Biochemist: The target is Rpo11, a subunit of the DNA-directed RNA polymerase of Thermococcus kodakarensis. The site lies mainly along its strands and an adjoining loop, and the binder is an antibody Fv.

Target sequence: MRIEVIRREENLLEFYLEGEDHTFANLLTETLHENEHVTFAGYTIEHPITMARKPRFKVVTDGKITPEKALEEAAQKIFDRAREVLEAWKAAIE

Starting Fv: VH: QVQLVQSGAEVKKPGASVKVSCKASGYTFTYYNIEWVRQAPRQGLEWMGEINGGTPYKRLNQKFKDRVTMTRDTSTSTVYMELSSLRSEDTAVYYCARPQGLGPFAYWGQGTLVTVSS VL: DIVMTQTPLSLSVTPGQPASISCRSSQSLLYGNGFNEFYWYLHKPGQPPQLLIYEISNRASGVPDRFSGSGSGTDFTLKISRVEAEDVGVYYCMQEWDGQYTFGGGTKVEIK

Predicted structure:
Amino acid sequence: MRIEVIRREENLLEFYLEGEDHTFANLLTETLHENEHVTFAGYTIEHPITMARKPRFKVVTDGKITPEKALEEAAQKIFDRAREVLEAWKAAIE
Amino acid sequence: QVQLVQSGAEVKKPGASVKVSCKASGYTFTYYNIEWVRQAPRQGLEWMGEINGGTPYKRLNQKFKDRVTMTRDTSTSTVYMELSSLRSEDTAVYYCARPQGLGPFAYWGQGTLVTVSS
Amino acid sequence: DIVMTQTPLSLSVTPGQPASISCRSSQSLLYGNGFNEFYWYLHKPGQPPQLLIYEISNRASGVPDRFSGSGSGTDFTLKISRVEAEDVGVYYCMQEWDGQYTFGGGTKVEIK
Repeated sequence: MRIEVIRREENLLEFYLEGEDHTFANLLTETLHENEHVTFAGYTIEHPITMARKPRFKVVTDGKITPEKALEEAAQKIFDRAREVLEAWKAAIE
Repeated sequence: QVQLVQSGAEVKKPGASVKVSCKASGYTFTYYNIEWVRQAPRQGLEWMGEINGGTPYKRLNQKFKDRVTMTRDTSTSTVYMELSSLRSEDTAVYYCARPQGLGPFAYWGQGTLVTVSS
Repeated sequence: DIVMTQTPLSLSVTPGQPASISCRSSQSLLYGNGFNEFYWYLHKPGQPPQLLIYEISNRASGVPDRFSGSGSGTDFTLKISRVEAEDVGVYYCMQEWDGQYTFGGGTKVEIK
């Protein structure tokens, strides 16, 4: 997984997330929307055949947090959810 | 205040190259893309490509990819667009522009007239 | 490549009257997942182009509310509810698809 930054503004971040497709891109976008300070989040796959694993994201914030911070919080939320599944599984098999 | 100041007008012969500069000020140069757009006489606008001020990211209009080179100098906050193998139909005003938020061409330079004539 | 066709090519309007400009793409612009890469620009005489509408329908900062954008798929419209003298110029639609920006051919708006 690799990030290529296209554009950074005070309240906008645009980047490619190489190595992922619609599955993770939708999850990340939906998780970003859960943040009250995210005013826009979306992605597109520019060429579905040749760039299927290179979604392009835009994230816009209201100025109370940076888009970078919003991305970090969304990634942390996704990580925490995955850890919850792991801990529930461990508890179930003891 | 965001400003984009371009180099002066150029007169070139067919087959030559031209290099137009765009000096940025009033913002953090390495954060933003700079776009290049041209307008031929009595024609509409045509996007040529974009380059980021601080990362390796660039993208070219496929129509021009074999003739356009975009470079930058972060120490002077300047972007360059070079168009090679000039033809008479390349006569145009060449603009640099910078995005703002969801608007991809929000701030514009003053334009640079490039005339290609025999 | 996507072609953006604007109609009309020119428009002469009595001050205070409405104006409407159409832009049609050669293929459907299916902006899924929160992207709406469709824009309107005004190129006034002697000035660089100016952003009017971003993301189909949002006015840029400082743009009067007499300007409105709408549309989807292949058909997009810019409306000016009451044309004023400062609205004179050439209007361009612009879209982004597959990393390529494409402008329409322009619509010249003049005052009668």

Structural biologist: All structures and outcomes here come from model predictions, not experiments. Numbering runs sequentially along each chain. Binder residues carry VH or VL, and the others belong to the target. Each candidate is built on the incumbent, the best design so far.

Biochemist: True or false: VH P99V, in CDR-H3, would cost some binding.

Structural biologist: True, binding is predicted to fall. The proline rests against target R7, whereas the valine candidate cannot be placed reliably. Branching close to the backbone may suit this loop poorly, but that is an inference. Proline stays.

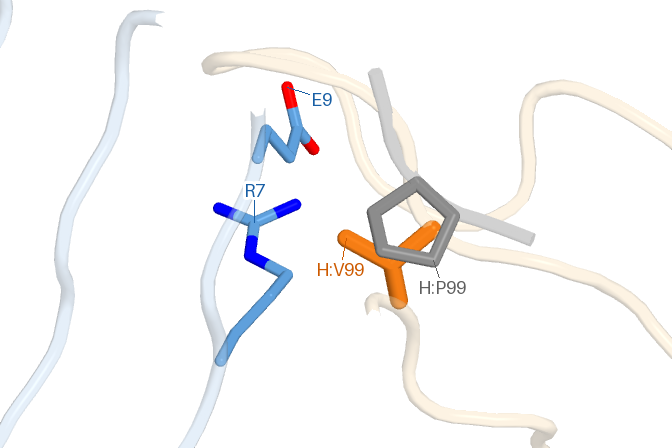
VH P99V beside target R7 and E9, with the old side chain gray, the new one orange and target residues blue. Only one of the repeated predictions is pictured each time, with dashes for its possible hydrogen bonds; some don't hold up in repeat predictions, and the text doesn't count them.

Biochemist: Does VH K58Q, in CDR-H2, reduce affinity?

Structural biologist: No, predicted affinity is about the same. Neither residue keeps a steady hold on the target. Elsewhere, contacts with target R8 and E10 appear while CDR-H3 loses contacts with R7 and E9, perhaps an even trade. The edit is not kept.

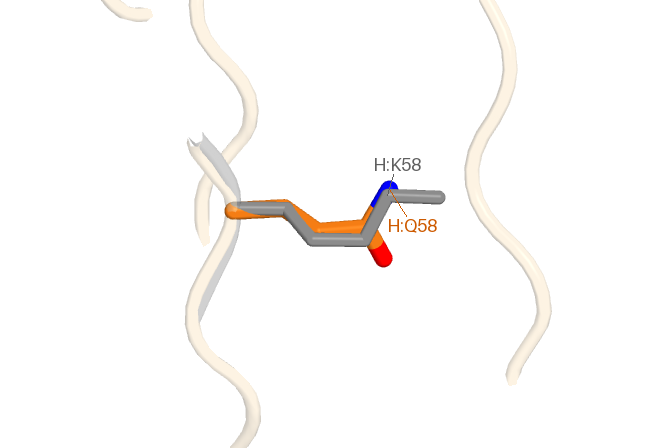
VH K58Q, with the old binder laid onto the new pose and no target residue near enough to draw.

Biochemist: Is VH N33A, in CDR-H1, worse at binding than the incumbent?

Structural biologist: No, they're comparable in the model. Asparagine only grazes target I6 and R7, so alanine seems to give up little. VH E50 gains a salt bridge to R7 as VH G101 loses its hydrogen bond there. The incumbent stands.

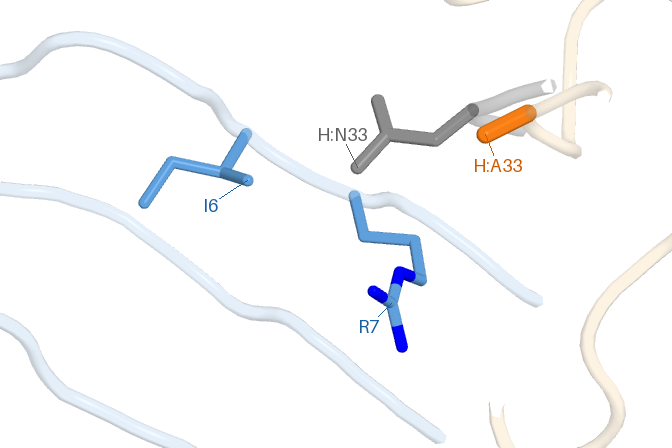
VH N33A beside target I6 and R7.

Biochemist: Give a verdict on VL F35Y, in CDR-L1: tighter, looser or the same?

Structural biologist: Probably looser, by prediction. Phenylalanine covers target F40, G42 to T44 and R56 to K58, while tyrosine retains only F40 and G42. Hydrogen bonds from VL N33 to target Y43 disappear, as does the salt bridge from VL E96 to target R56. The added hydroxyl may be awkward to accommodate, and the edit is dropped.

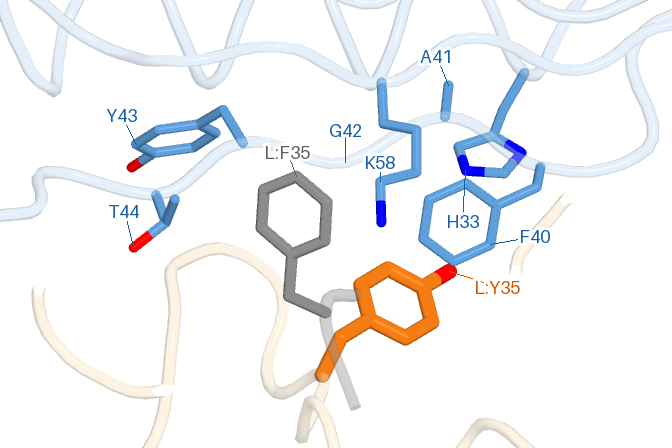
VL F35Y with target F40 to T44 and K58.

Biochemist: True or false: VH P99N would cost some binding.

Structural biologist: False; predicted binding is retained. Asparagine lies against target R7 just as proline does. The ring therefore seems dispensable, which fits the idea that valine's shape is the difficulty. With no gain, proline remains.

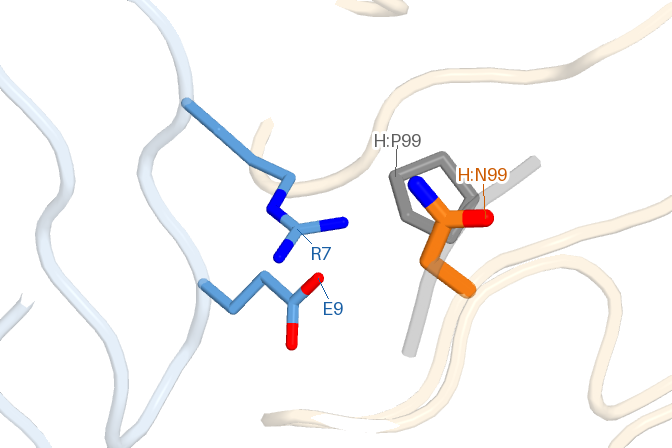
VH P99N beside target R7 and E9.

Biochemist: Does VH G101L, in CDR-H3, reduce affinity?

Structural biologist: Yes, computed affinity drops sharply. The glycine backbone hydrogen-bonds to target R7 and E9, and with leucine no dependable pose emerges. Glycine permits close approaches and unusual backbone angles, either of which this loop may need. It stays.

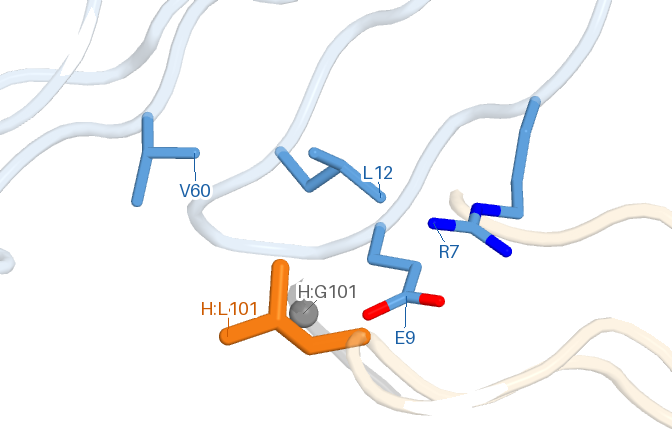
VH G101L with target R7, E9, L12 and V60.

Biochemist: Is the VH N33I candidate worse at binding than the incumbent?

Structural biologist: No, it's predicted to be better, and becomes the incumbent. Like asparagine, isoleucine only brushes target I6 and R7, and some VL contacts are lost, so the contacts don't explain the gain. A hydrophobic side chain larger than alanine may suit I6 and the aliphatic stem of R7.

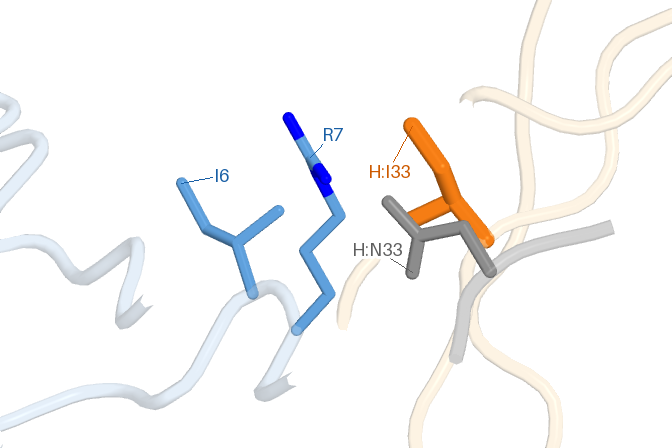
VH N33I beside target I6 and R7.

Biochemist: Your verdict on VH N52G, in CDR-H2: tighter, looser or the same?

Structural biologist: About the same, as modelled. Glycine gives up asparagine's hydrogen bond to the target I6 backbone, but VH T55 picks up packing and a hydrogen bond at neighbouring V5, possibly compensating. The edit is not carried forward.

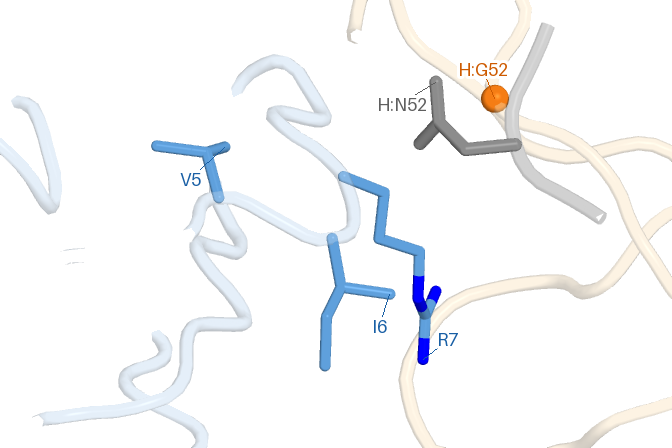
VH N52G beside target V5, I6 and R7.

Biochemist: True or false: VH Y31Q, in CDR-H1, would cost some binding.

Structural biologist: False; binding is expected to hold. Tyrosine's packing against target R8 goes, but the hydrogen bond between their backbones survives with glutamine. That suggests the ring is not essential, though the incumbent keeps it.

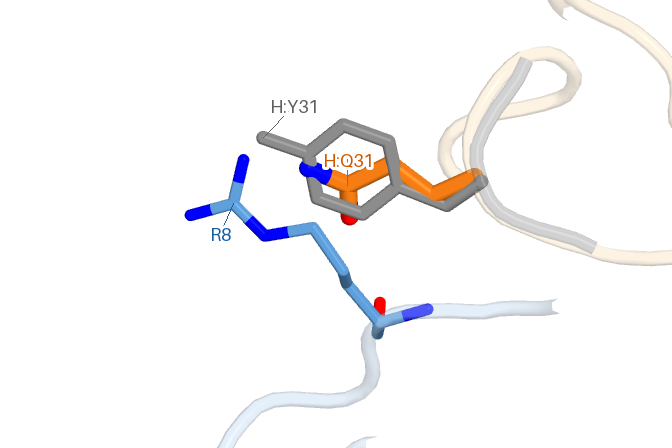
VH Y31Q beside target R8.

Biochemist: Do VH Y32N in CDR-H1 and VL F35K in CDR-L1 together reduce affinity?

Structural biologist: No, they raise predicted affinity greatly, and both enter the incumbent. VH Y32 leans on target E9, whereas the smaller asparagine hydrogen-bonds to it and packs against R7. VH I33 now settles on R7 too.

VL K35 keeps only target F40 from phenylalanine's broad patch. Target R56 switches its salt bridge from VL E96 to VH E50 and gains a hydrogen bond with VH Y57. A closer VH fit may outweigh the lost VL packing, but neither edit appears alone, so neither gets the credit.

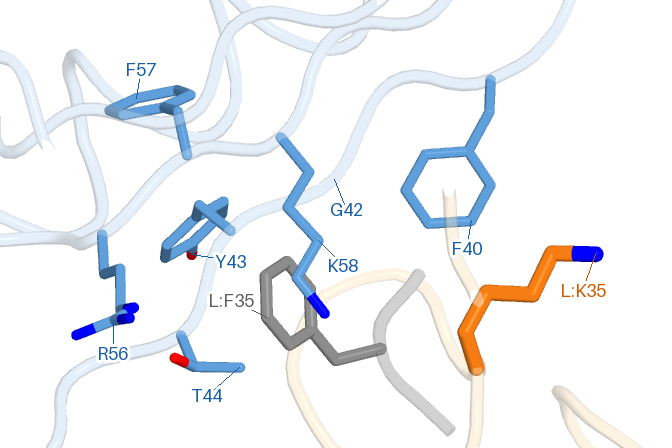
VL F35K with target F40, G42 to T44 and R56 to K58.

Biochemist: Is VH L102M, in CDR-H3, worse at binding than the incumbent?

Structural biologist: No, their computed binding is comparable. Both side chains nestle against target F40, K58 and V60, so this largely nonpolar patch appears to accept either hydrophobic shape. Hydrogen bonds come and go elsewhere, and leucine stays.

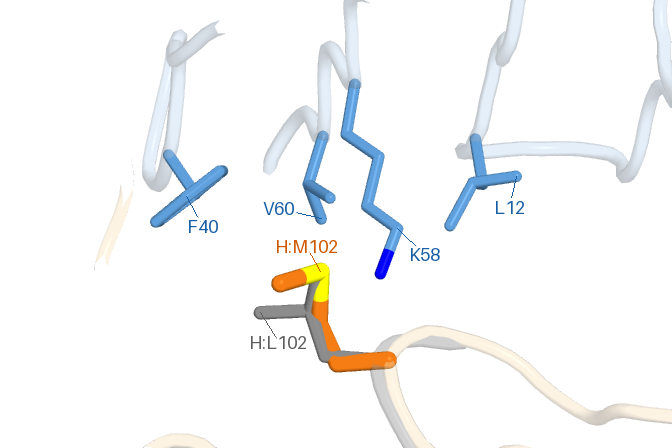
VH L102M with target L12, F40, K58 and V60.

Biochemist: Give a verdict on VH N52I with VL D98R, in CDR-L3: tighter, looser or the same?

Structural biologist: Far looser, the model predicts. In the incumbent, VH N52 bonds to the target I6 backbone and VL D98 skims target E46 and H47. The candidate has no trustworthy pose, so contacts cannot explain the drop. Since glycine is tolerated at VH 52, losing that bond alone seems insufficient. Added bulk or reversed charge could matter, and both edits are discarded.

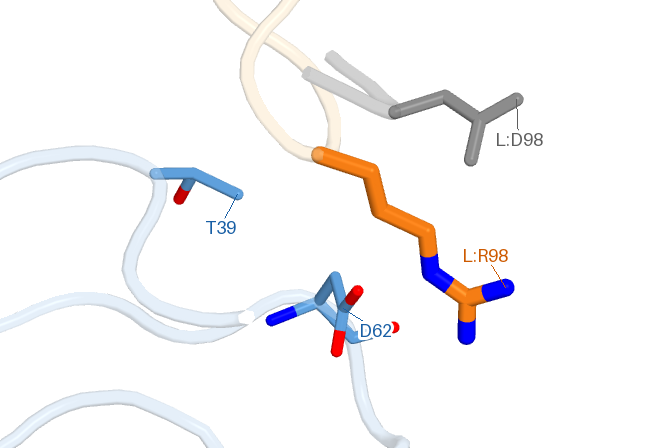
VL D98R near target T39 and D62, with the old binder laid onto the new pose.

Biochemist: True or false: VL Y31E, in CDR-L1, would cost some binding.

Structural biologist: False; it gains slightly in predicted binding. Tyrosine sits against target T44, while glutamate hydrogen-bonds to H22 in a target helix and pairs its backbone with that of I45. These polar contacts may just outweigh the ring's packing. The edit joins the incumbent.

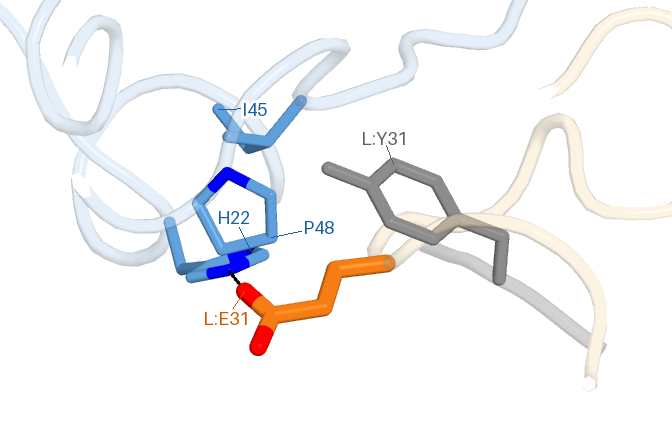
VL Y31E near target H22, I45 and P48, with the old binder laid onto the new pose.

Biochemist: Do VH I33Y in CDR-H1 and VH Y57V in CDR-H2 together reduce affinity?

Structural biologist: Yes, predicted affinity falls steeply. Tyrosine at VH 33 still meets target I6 and R7. Valine at VH 57 touches target E4 instead of I6 and Y16, and lacks the hydrogen bond to R56. VH Q100 also loses its bond to target E9. Crowding at VH 33 or shorter reach at VH 57 could be responsible, and neither edit is kept.

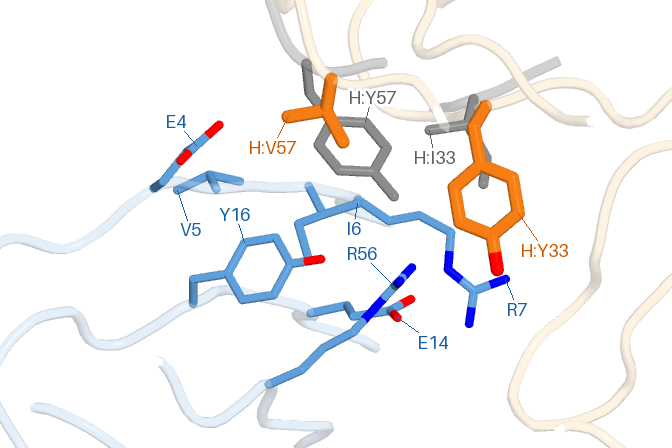
VH I33Y and VH Y57V with target E4, I6, R7, Y16 and R56.

Biochemist: Which design comes out best overall?

Structural biologist: The one carrying VH Y32N, VH N33I, VL Y31E and VL F35K. It is predicted to bind far better than the start, with moderate confidence in its modelled interface.

Final Fv: VH: QVQLVQSGAEVKKPGASVKVSCKASGYTFTYNIIEWVRQAPRQGLEWMGEINGGTPYKRLNQKFKDRVTMTRDTSTSTVYMELSSLRSEDTAVYYCARPQGLGPFAYWGQGTLVTVSS VL: DIVMTQTPLSLSVTPGQPASISCRSSQSLLEGNGKNEFYWYLHKPGQPPQLLIYEISNRASGVPDRFSGSGSGTDFTLKISRVEAEDVGVYYCMQEWDGQYTFGGGTKVEIK

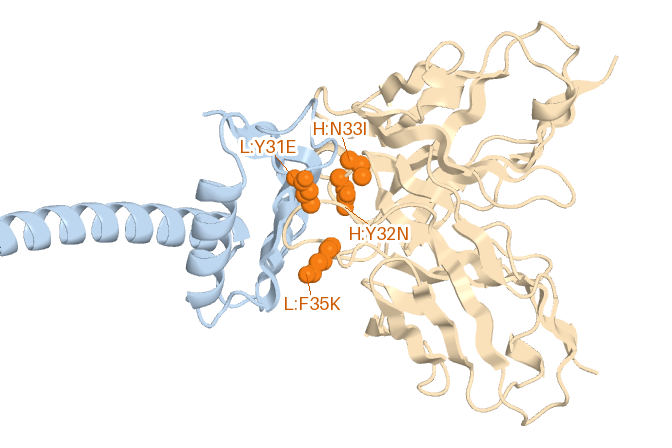
The final complex, with the target pale blue, the binder pale orange and side chains that differ from the start as orange spheres.

Biochemist: So what does this target want from a binder?

Structural biologist: The predictions favor a close fit along target I6 to E9: isoleucine at VH 33, glycine at VH 101 and a backbone hydrogen bond from VH 31. They also favor asparagine at VH 32, though only its pairing with lysine at VL 35 supports that.

Target F40 and V60 take leucine or methionine at VH 102, while VH Y57 spans I6, Y16 and R56. Acidic VH E50 and VL E37 meet target R56 and K58, and VH R59 meets E46. CDR-L1 supplies backbone hydrogen bonds to target Y43 and I45, with a slight preference for glutamate at VL 31, near H22.

The predictions disfavor leucine at VH 101, valine at VH 99 and probably tyrosine at VL 35. They also weigh heavily against VH N52I with VL D98R and VH I33Y with VH Y57V, each judged only as a pair.